# Shaping an antibody against a Gimesia Knr4/Smi1-like protein

The target is a Knr4/Smi1-like domain-containing protein from Gimesia. The site spans helices and nearby loops, with a mix of acidic, polar and hydrophobic side chains.

Target sequence: MSLPDKVVNALSDPAYHRQGNNIEAVLGHLDVTPSSEFTEFYSTYFGPFWSNSLGIELADIREDECNIGTLTEQCRSQYGFPERMLVLTQLSPGGTVHVLDTESDEVFVVDFEGGEDLLIKGELEPRWETFSDFLQDYF

Starting antibody Fv: VH: QVQLVQSGAEVKKPGSSVKVSCKASGYTIKDSRLHWVRQAPGQGLEWIGYIFLEAGTAEYNQKFKDKATITADESTNTAYMELSSLRSEDTAVYYCARLAGENTYWGQGTLVTVSS VL: DIQMTQSPSTLSASVGDRVTITCSASSSQLFFHWYQQKPGKAPKLLIYTVSKLASGVPARFSGSGSGTEFTLTISSLQPDDFATYYCHQYYRGIYTFGQGTKVEVK

This is the structural model for those sequences.
């Protein structure tokens, strides 16, 4: 239920805190029902965030031009990603994006050297079993 | 350390076929898409297609669907492209490539000349 | 139907000039790259994902763009920069190169 202490401590600066928790419209538009941990995280905090340990920028759910909403719609239309997937990051220097399966709560690293084929076929192995596990490595 | 080494130049008659090879080293060819790209003399780059062995997928530019067949042999770490029913306009340098953003690598190119 | 339109086809320039090459894509793209090619050689990656410099590429090269319009800029052309430049995209399994822009000495 609650977010890991590591995440709460890392995001203690009020500059990361979302006013209100009005993300339901974005989730409804994308037609997904992610975990309570995902919903709590983006209702409480807004990004983007940076991870020194993973070397990636985690996007906000709705702020900025490149957010989870717009990245998800782009990957659905341009690369055939399954609709249950949320795209959490822009393309990394290594040619990957991080993807949340909202049905299983698993997080994947998807390369575009063929990894999207494996994701679509359900043959890609998750890197994290849950969004919470991902956040604990992220922060 | 990644290298893509292609077979040598070919001179062919119209109507014949040619098979160009591309041997990979420094990575396993099964693990990523392997592309073929051509460049006719004085012309730009044209993407032909790719094969991705791990997913069992391949894609072709519609222009080349009836011209090119891309295959690969995991045991020799080698990709192939066969061009059929050759015509003079198929005269070009043919490249194999890994087109993976920052991890992009090109073969040295294979000149195929089709002359009557 | 994937379309990429690159302009100009040929550009005459002098050392020190600011050079701008444009490419229009049929849709907004995550994977928009620029390649440089010199005669007799395979292409070389310059810019990946719109604006990121490939390793070893001089800072005088920059990429920008949004939506369907993308730009490669050389801030001060050097002798080594006379070459042909290609834009490149990936969309749903299809890879497309622009027609190319040859940058030649004036």
């Amino acid at each position: 239920m609650s977010l890991p202490d590591k995440v709460v401590n890392a995001l203690s600066d009020p500059a990361y805190h979302r006013q209100g928790n009005n993300i339901e419209a974005v989730l409804g538009h994308l037609d997904v029902t992610p975990s309570s941990e995902f919903t709590e995280f983006y209702s409480t905090y807004f990004g983007p965030f940076w991870s020194n340990s993973l070397g990636i920028e985690l996007a906000d759910i709705r702020e900025d031009e490149c957010n989870i909403g717009t990245l998800t719609e782009q990957c659905r239309s341009q690369y055939g990603f399954p609709e249950r997937m949320l795209v959490l990051t822009q393309l990394s220097p290594g040619g990957t994006v991080h993807v949340l399966d909202t049905e299983s709560d698993e997080v994947f690293v998807v390369d575009f050297e063929g990894g999207e084929d494996l994701l679509i076929k359900g043959e890609l192995e998750p890197r994290w079993e849950t969004f919470s596990d991902f956040l604990q490595d992220y922060f | 350390q990644v290298q893509l080494v292609q077979s040598g130049a070919e001179v062919k008659k119209p109507g014949s076929s040619v098979k160009v090879s591309c041997k990979a080293s420094g990575y396993t060819i099964k693990d990523s898409r392997l592309h073929w790209v051509r460049q006719a003399p004085g012309q730009g780059l044209e993407w032909i297609g790719y094969i991705f062995l791990e997913a069992g997928t391949a894609e072709y530019n519609q222009k080349f669907k009836d011209k090119a067949t891309i295959t690969a042999d995991e045991s020799t770490n080698t990709a192939y492209m066969e061009l059929s029913s050759l015509r003079s306009e198929d005269t070009a340098v043919y490249y194999c490539a890994r087109l993976a953003g920052e991890n992009t690598y090109w073969g040295q190119g294979t000149l195929v000349t089709v002359s009557s | 139907d994937i379309q990429m339109t690159q302009s100009p086809s040929t550009l005459s320039a002098s050392v020190g000039d600011r050079v701008t090459i444009t490419c229009s894509a049929s849709s907004s793209q995550l994977f928009f790259h620029w390649y440089q090619q010199k005669p007799g050689k395979a292409p070389k990656l310059l810019i990946y994902t719109v604006s990121k410099l490939a390793s070893g590429v001089p800072a005088r090269f920059s990429g920008s763009g949004s939506g369907t319009e993308f730009t490669l800029t050389i801030s001060s052309l050097q002798p080594d920069d006379f070459a042909t430049y290609y834009c490149h995209q990936y969309y749903r399994g299809i890879y497309t190169f622009g027609q190319g822009t040859k940058v030649e000495v004036k």

All structures and binding outcomes here are computed, not measured. Binder residues are labelled HC (heavy chain) or LC (light chain), and unlabelled residues belong to the target. Numbering is sequential along each chain, not an antibody scheme. Each mutant is built on the reference, the best design so far.

## 1. HC Glu54Tyr and HC Arg98Phe

HC Glu54 rests against Leu118, and HC Arg98 forms a salt bridge with Glu113. Introducing both aromatics is predicted to lower binding sharply. The mutant cannot be placed reliably, so contacts offer no explanation.

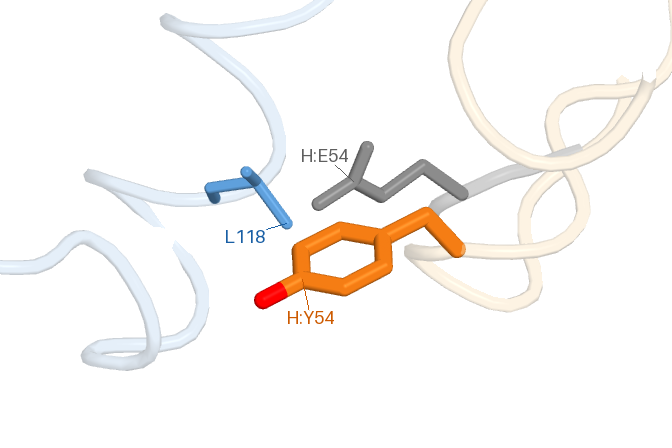
HC Glu54Tyr near Leu118, with the old side chain gray, the new one orange and target residues blue. Dashes in these pictures mark polar contacts in a single prediction; the description keeps to bonds found in a majority of the models.

## 2. HC Glu54Leu and LC Tyr95Phe

HC Glu54 contacts Leu118, while LC Tyr95 grazes Phe112. The binder with these substitutions is expected to underperform the reference. Its placement is uncertain, leaving the cause open.

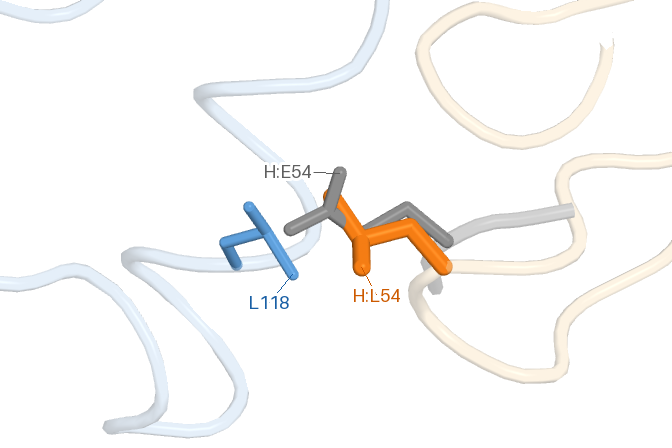
HC Glu54Leu near Leu118.

## 3. HC Phe52Tyr and LC Tyr91Arg

HC Phe52 lies against Gly114 and Leu118, and LC Tyr91 against Gln78. If the binder takes on both changes, its predicted engagement is impaired. No dependable structure shows which is responsible.

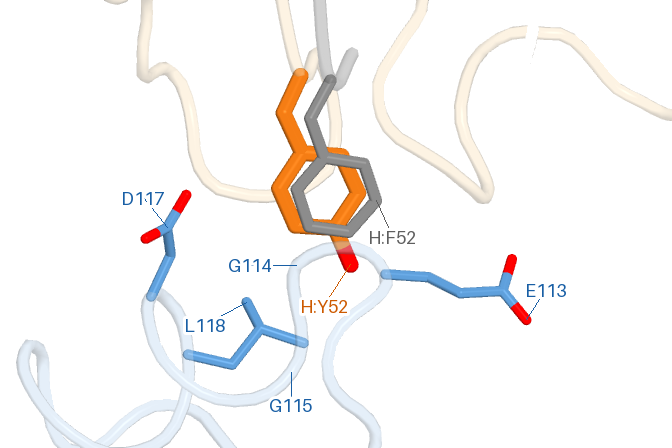
HC Phe52Tyr with Gly114, Asp117 and Leu118.

## 4. HC Arg33Lys and LC Phe31Leu

HC Arg33 forms salt bridges with Glu116 and Asp117 and a backbone hydrogen bond with Glu113. LC Phe31 contacts Tyr79, Leu91 and Phe112. The pair renders the binder more potent in the prediction, and this mutant becomes the reference.

Both new residues keep those contacts. HC Tyr50 gains a hydrogen bond to Asp117, and LC Arg92 reaches Tyr79 and the Arg76 backbone. The smaller side chains may let their neighbours settle closer.

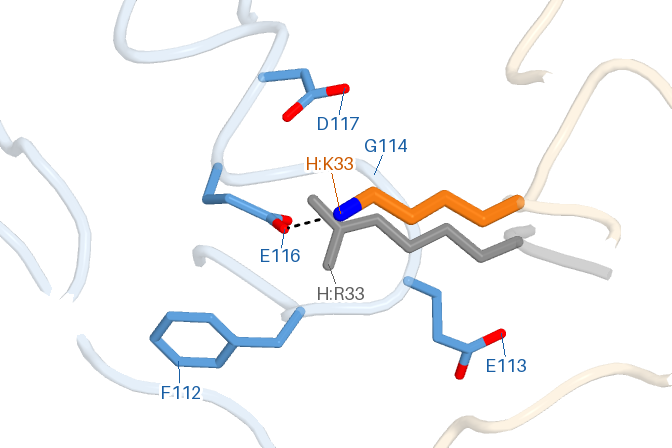
HC Arg33Lys with Glu113, Glu116 and Asp117.

## 5. LC Leu31Lys and LC Tyr90Glu

LC Leu31 touches Tyr79, Leu91 and Phe112, while LC Tyr90 meets Tyr79 and hydrogen-bonds to Glu116. Introducing these charges is predicted to lower binding greatly. The geometry is uncertain, but lysine among hydrophobic groups and glutamate beside an acid are both plausible liabilities.

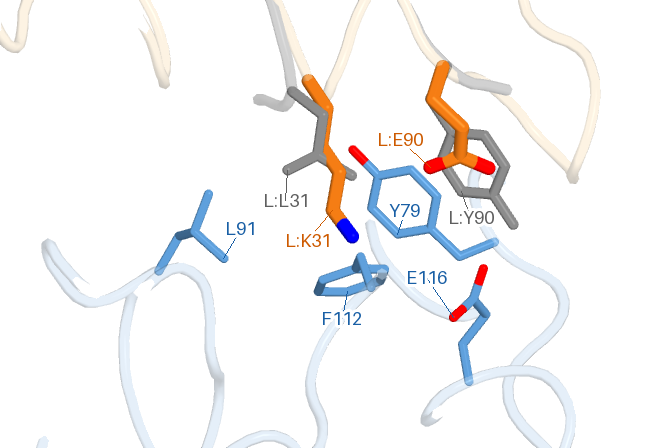
LC Leu31Lys and LC Tyr90Glu laid onto the reference pose, with Tyr79, Leu91, Phe112 and Glu116.

## 6. HC Ala100Gly and LC Leu30Met

HC Ala100 contacts Glu113, and LC Leu30 contacts Gln74. This mutant is predicted to outbind the reference, and it takes over that role.

LC Met30 lies against Tyr79 and Leu91, and its backbone hydrogen-bonds to Tyr79. HC Gly100 only skims Glu113. Flexible methionine may fit the hydrophobic patch better, though glycine could also relieve crowding.

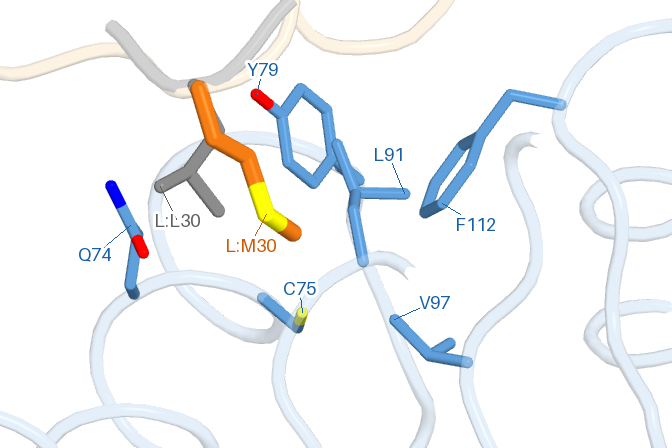
LC Leu30Met with Gln74, Tyr79, Leu91, Val97 and Phe112.

## 7. HC Arg98Tyr and LC Tyr48Phe

HC Arg98 pairs with Glu113, and framework residue LC Tyr48 brushes Pro93. With both substitutions, modelled engagement is roughly preserved, and the reference stays.

HC Tyr98 hydrogen-bonds to Glu113, LC Phe48 meets Gly95, and LC Lys52 bonds to the Pro93 backbone. These gains may offset the lost salt bridge.

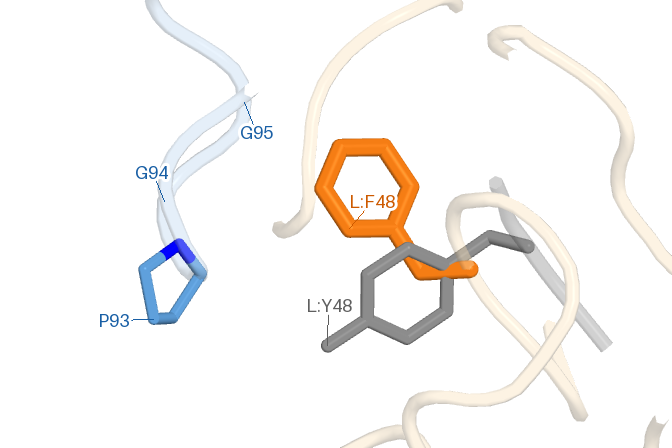
LC Tyr48Phe with Pro93, Gly94 and Gly95.

## 8. HC Glu54Val and HC Gly100Arg

HC Glu54 leans on Leu118, while HC Gly100 hardly reaches Glu113. These changes render the binder far less potent in the prediction. No reliable pose emerges, though arginine may be too bulky for the glycine's place.

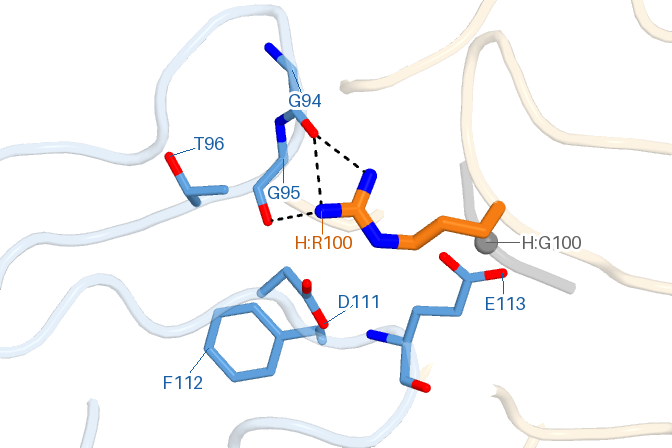
HC Gly100Arg with Gly95, Asp111, Phe112 and Glu113.

## 9. HC Tyr50Arg and HC Arg98Tyr

HC Tyr50 hydrogen-bonds to Asp117, and HC Arg98 pairs with Glu113. Introducing both substitutions is expected to lower binding substantially.

HC Arg50 gains a salt bridge to Asp117, but HC Tyr98 scarcely contacts Glu113, which also loses hydrogen bonds to HC Lys33 and HC Asn103. Since HC Arg98Tyr is tolerated in mutant 7, suspicion falls on HC Tyr50Arg or the combination.

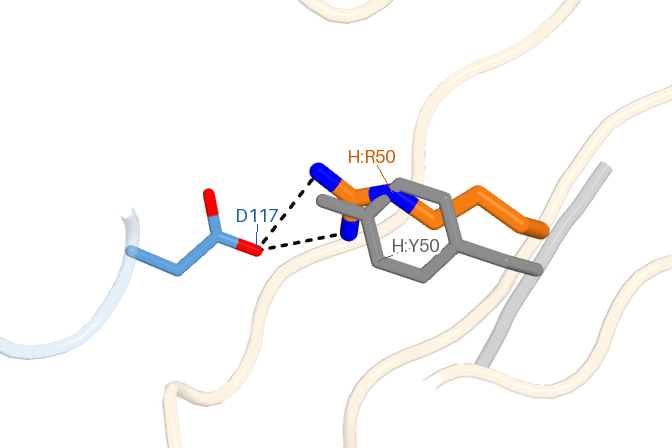
HC Tyr50Arg with Asp117.

## 10. HC Lys33Arg and LC Lys52Asn

HC Lys33 bridges Glu116 and Asp117, while LC Lys52 lightly touches Ser92 and Pro93. The mutant is predicted to underperform the reference.

HC Arg33 keeps the salt bridges and LC Asn52 meets Pro93, but the bond from HC Tyr50 to Asp117 disappears. This mirrors mutant 4 and suggests that lysine leaves room for that bond, although neither mutant isolates the change.

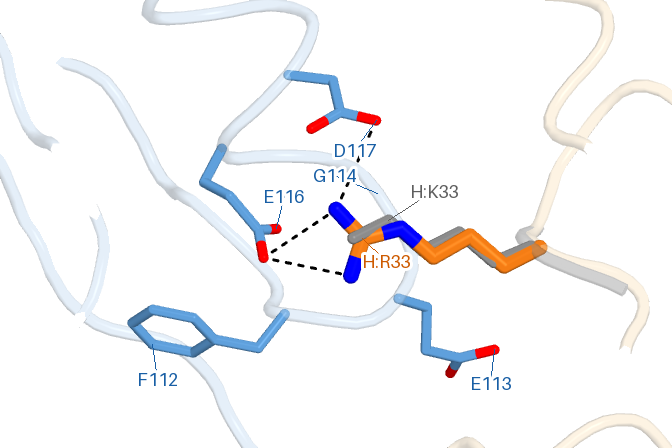
HC Lys33Arg with Glu113, Glu116 and Asp117.

## 11. LC Ser28Thr and LC Leu31Ala

LC Ser28 grazes Gln74 and Gln78, and LC Leu31 sits against Tyr79 and Phe112. If the binder takes on this pair, its computed engagement is severely impaired.

LC Thr28 stays peripheral, while LC Ala31 retains only faint contact with Tyr79. Alanine is probably too short to cover the aromatic patch.

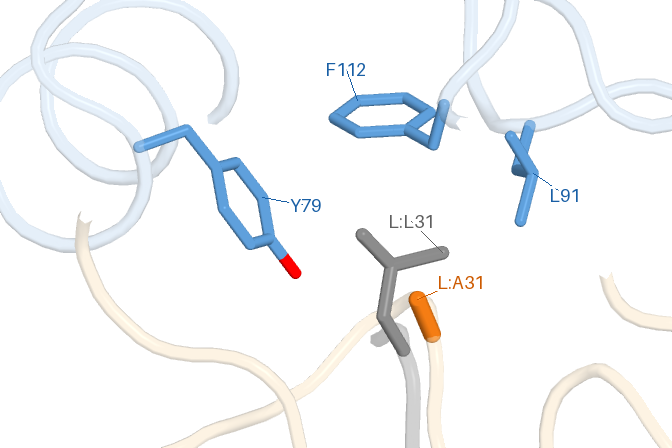
LC Leu31Ala with Tyr79, Leu91 and Phe112.

## 12. HC Phe52Tyr and HC Gly100Ser

HC Phe52 covers Gly114, Asp117 and Leu118, and HC Gly100 skims Glu113. The substitutions render the modelled binder less potent.

HC Tyr52 keeps the same partners and HC Ser100 presses on Glu113, so contacts explain little. Either added hydroxyl might be costly to bury.

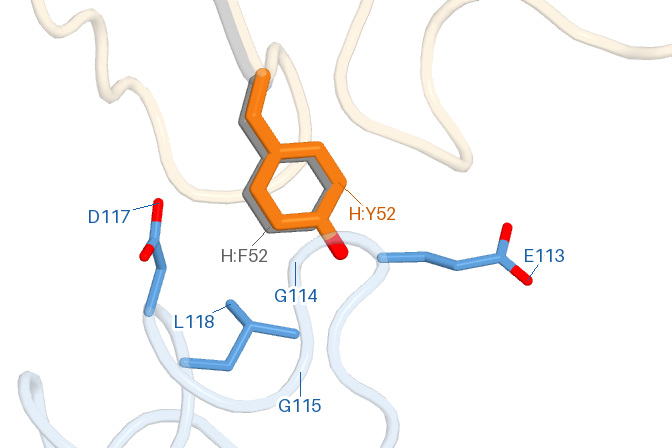
HC Phe52Tyr with Gly114, Asp117 and Leu118.

## 13. HC Ser32Asp and LC Tyr90Arg

HC Ser32 contacts Glu113, while LC Tyr90 touches Tyr79 and hydrogen-bonds to Glu116. Introducing this pair is predicted to lower binding steeply.

LC Arg90 forms a salt bridge with Glu116, but HC Asp32 puts negative charge beside Glu113. That repulsion, the lost aromatic ring, or both may outweigh the gain.

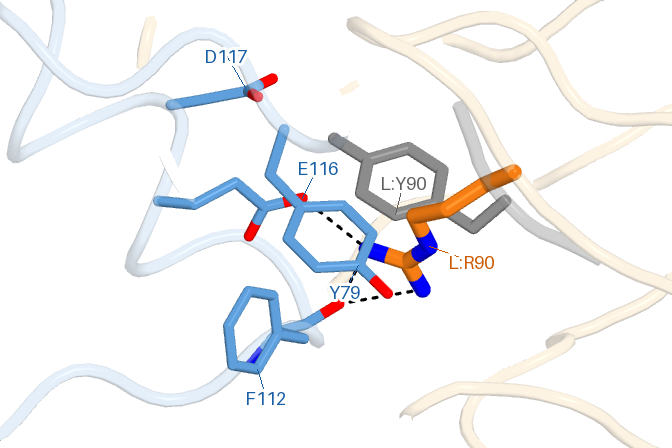
LC Tyr90Arg with Tyr79, Phe112 and Glu116.

## 14. HC Thr57Tyr and LC Ser28Thr

HC Thr57 hydrogen-bonds to Asp117, and LC Ser28 brushes Gln74 and Gln78. This mutant is expected to underperform the reference.

HC Tyr57 keeps the bond and reaches Lys121, and the LC Thr28 backbone bonds to Gln74. However, HC Ala55 loses Leu118 and Lys121, perhaps displaced by the larger ring.

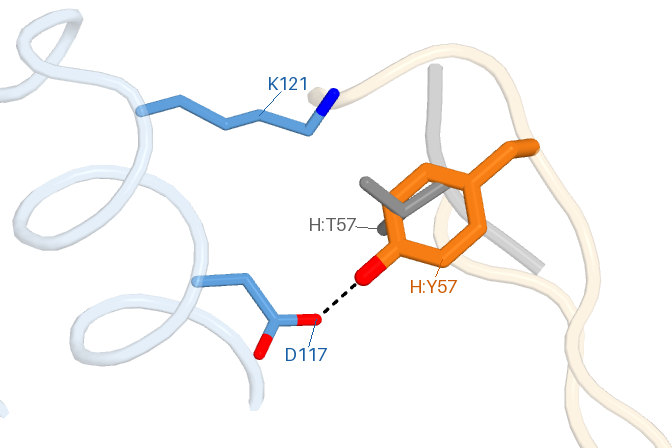
HC Thr57Tyr with Asp117 and Lys121.

## 15. HC Gly101Pro and LC Tyr91Arg

HC Gly101 has no consistent target partner, and LC Tyr91 rests on Gln78. With both substitutions, predicted engagement is enhanced, and the mutant becomes the reference.

HC Pro101 meets Leu91 and Gly95, while neighbouring HC Glu102 reaches Pro93 and bonds to the Gly94 backbone. LC Arg91 adds a hydrogen bond to Gln78. Proline may hold its loop in a useful shape, but either substitution could contribute.

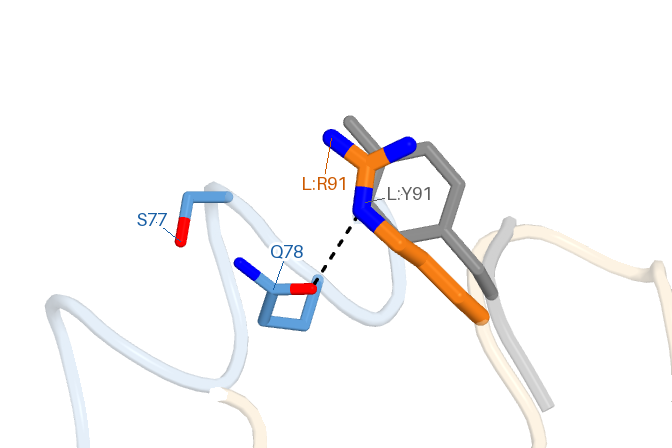
LC Tyr91Arg with Ser77 and Gln78.

## 16. HC Ser32Tyr and LC Ser27Asn

HC Ser32 now only grazes Glu113, as LC Ser27 does Gln78. The pair leaves predicted potency about the same, so the reference stays.

HC Tyr32 lies against Glu113, LC Asn27 remains marginal, and LC Arg92 loses contact with Tyr79. Gain and loss may cancel.

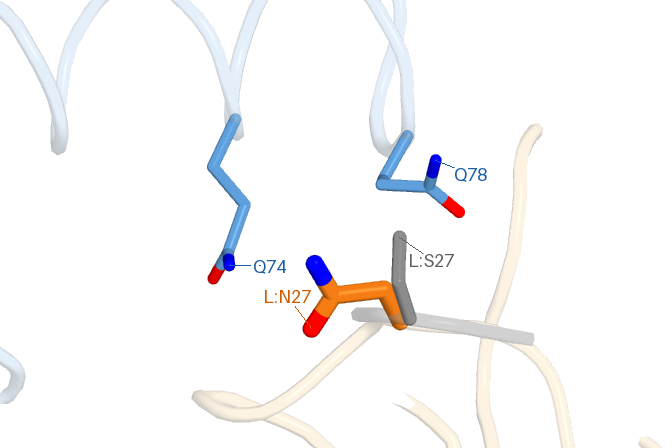
LC Ser27Asn with Gln74 and Gln78.

## What this target wants

Mutant 15 is the best design, predicted to bind far better than the start. It carries HC Arg33Lys, HC Ala100Gly, HC Gly101Pro, LC Leu30Met, LC Phe31Leu and LC Tyr91Arg.

Final sequence: VH: QVQLVQSGAEVKKPGSSVKVSCKASGYTIKDSKLHWVRQAPGQGLEWIGYIFLEAGTAEYNQKFKDKATITADESTNTAYMELSSLRSEDTAVYYCARLGPENTYWGQGTLVTVSS VL: DIQMTQSPSTLSASVGDRVTITCSASSSQMLFHWYQQKPGKAPKLLIYTVSKLASGVPARFSGSGSGTEFTLTISSLQPDDFATYYCHQYRRGIYTFGQGTKVEVK

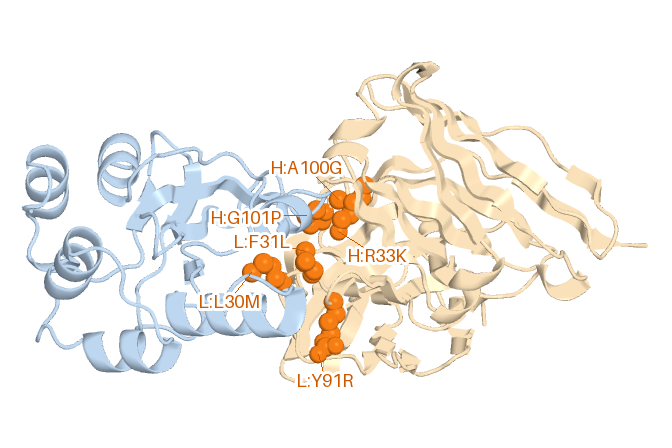
The final complex, with the target pale blue, the binder pale orange and the changed side chains as orange spheres.

Because substitutions come in pairs, preferences at single positions are inferences. Along the acidic stretch of Glu113, Glu116 and Asp117, the predictions favor HC Lys33 supported by neutral hydrogen-bond donors: HC Tyr50, HC Thr57 and LC Tyr90. HC Arg98 pairs with Glu113, though tyrosine can serve in one setting, and HC Phe52 covers nearby Leu118.

On the patch around Tyr79, Leu91 and Phe112, they favor medium-sized hydrophobic side chains, LC Met30 and LC Leu31. HC Gly100 and HC Pro101 appear to suit the loop that brings HC Glu102 to Gly94, while LC Arg91 and LC Arg92 hydrogen-bond to the helix around Gln78.

The predictions argue against charging or truncating LC Leu31, placing acids beside the target's acids, and enlarging HC Phe52, HC Thr57 or HC Gly100. Every mutant that replaces HC Glu54 also fares worse, for unclear reasons. Nor is a new salt bridge sufficient: both mutants that trade a tyrosine's hydrogen bond for an arginine salt bridge are predicted to bind much more weakly.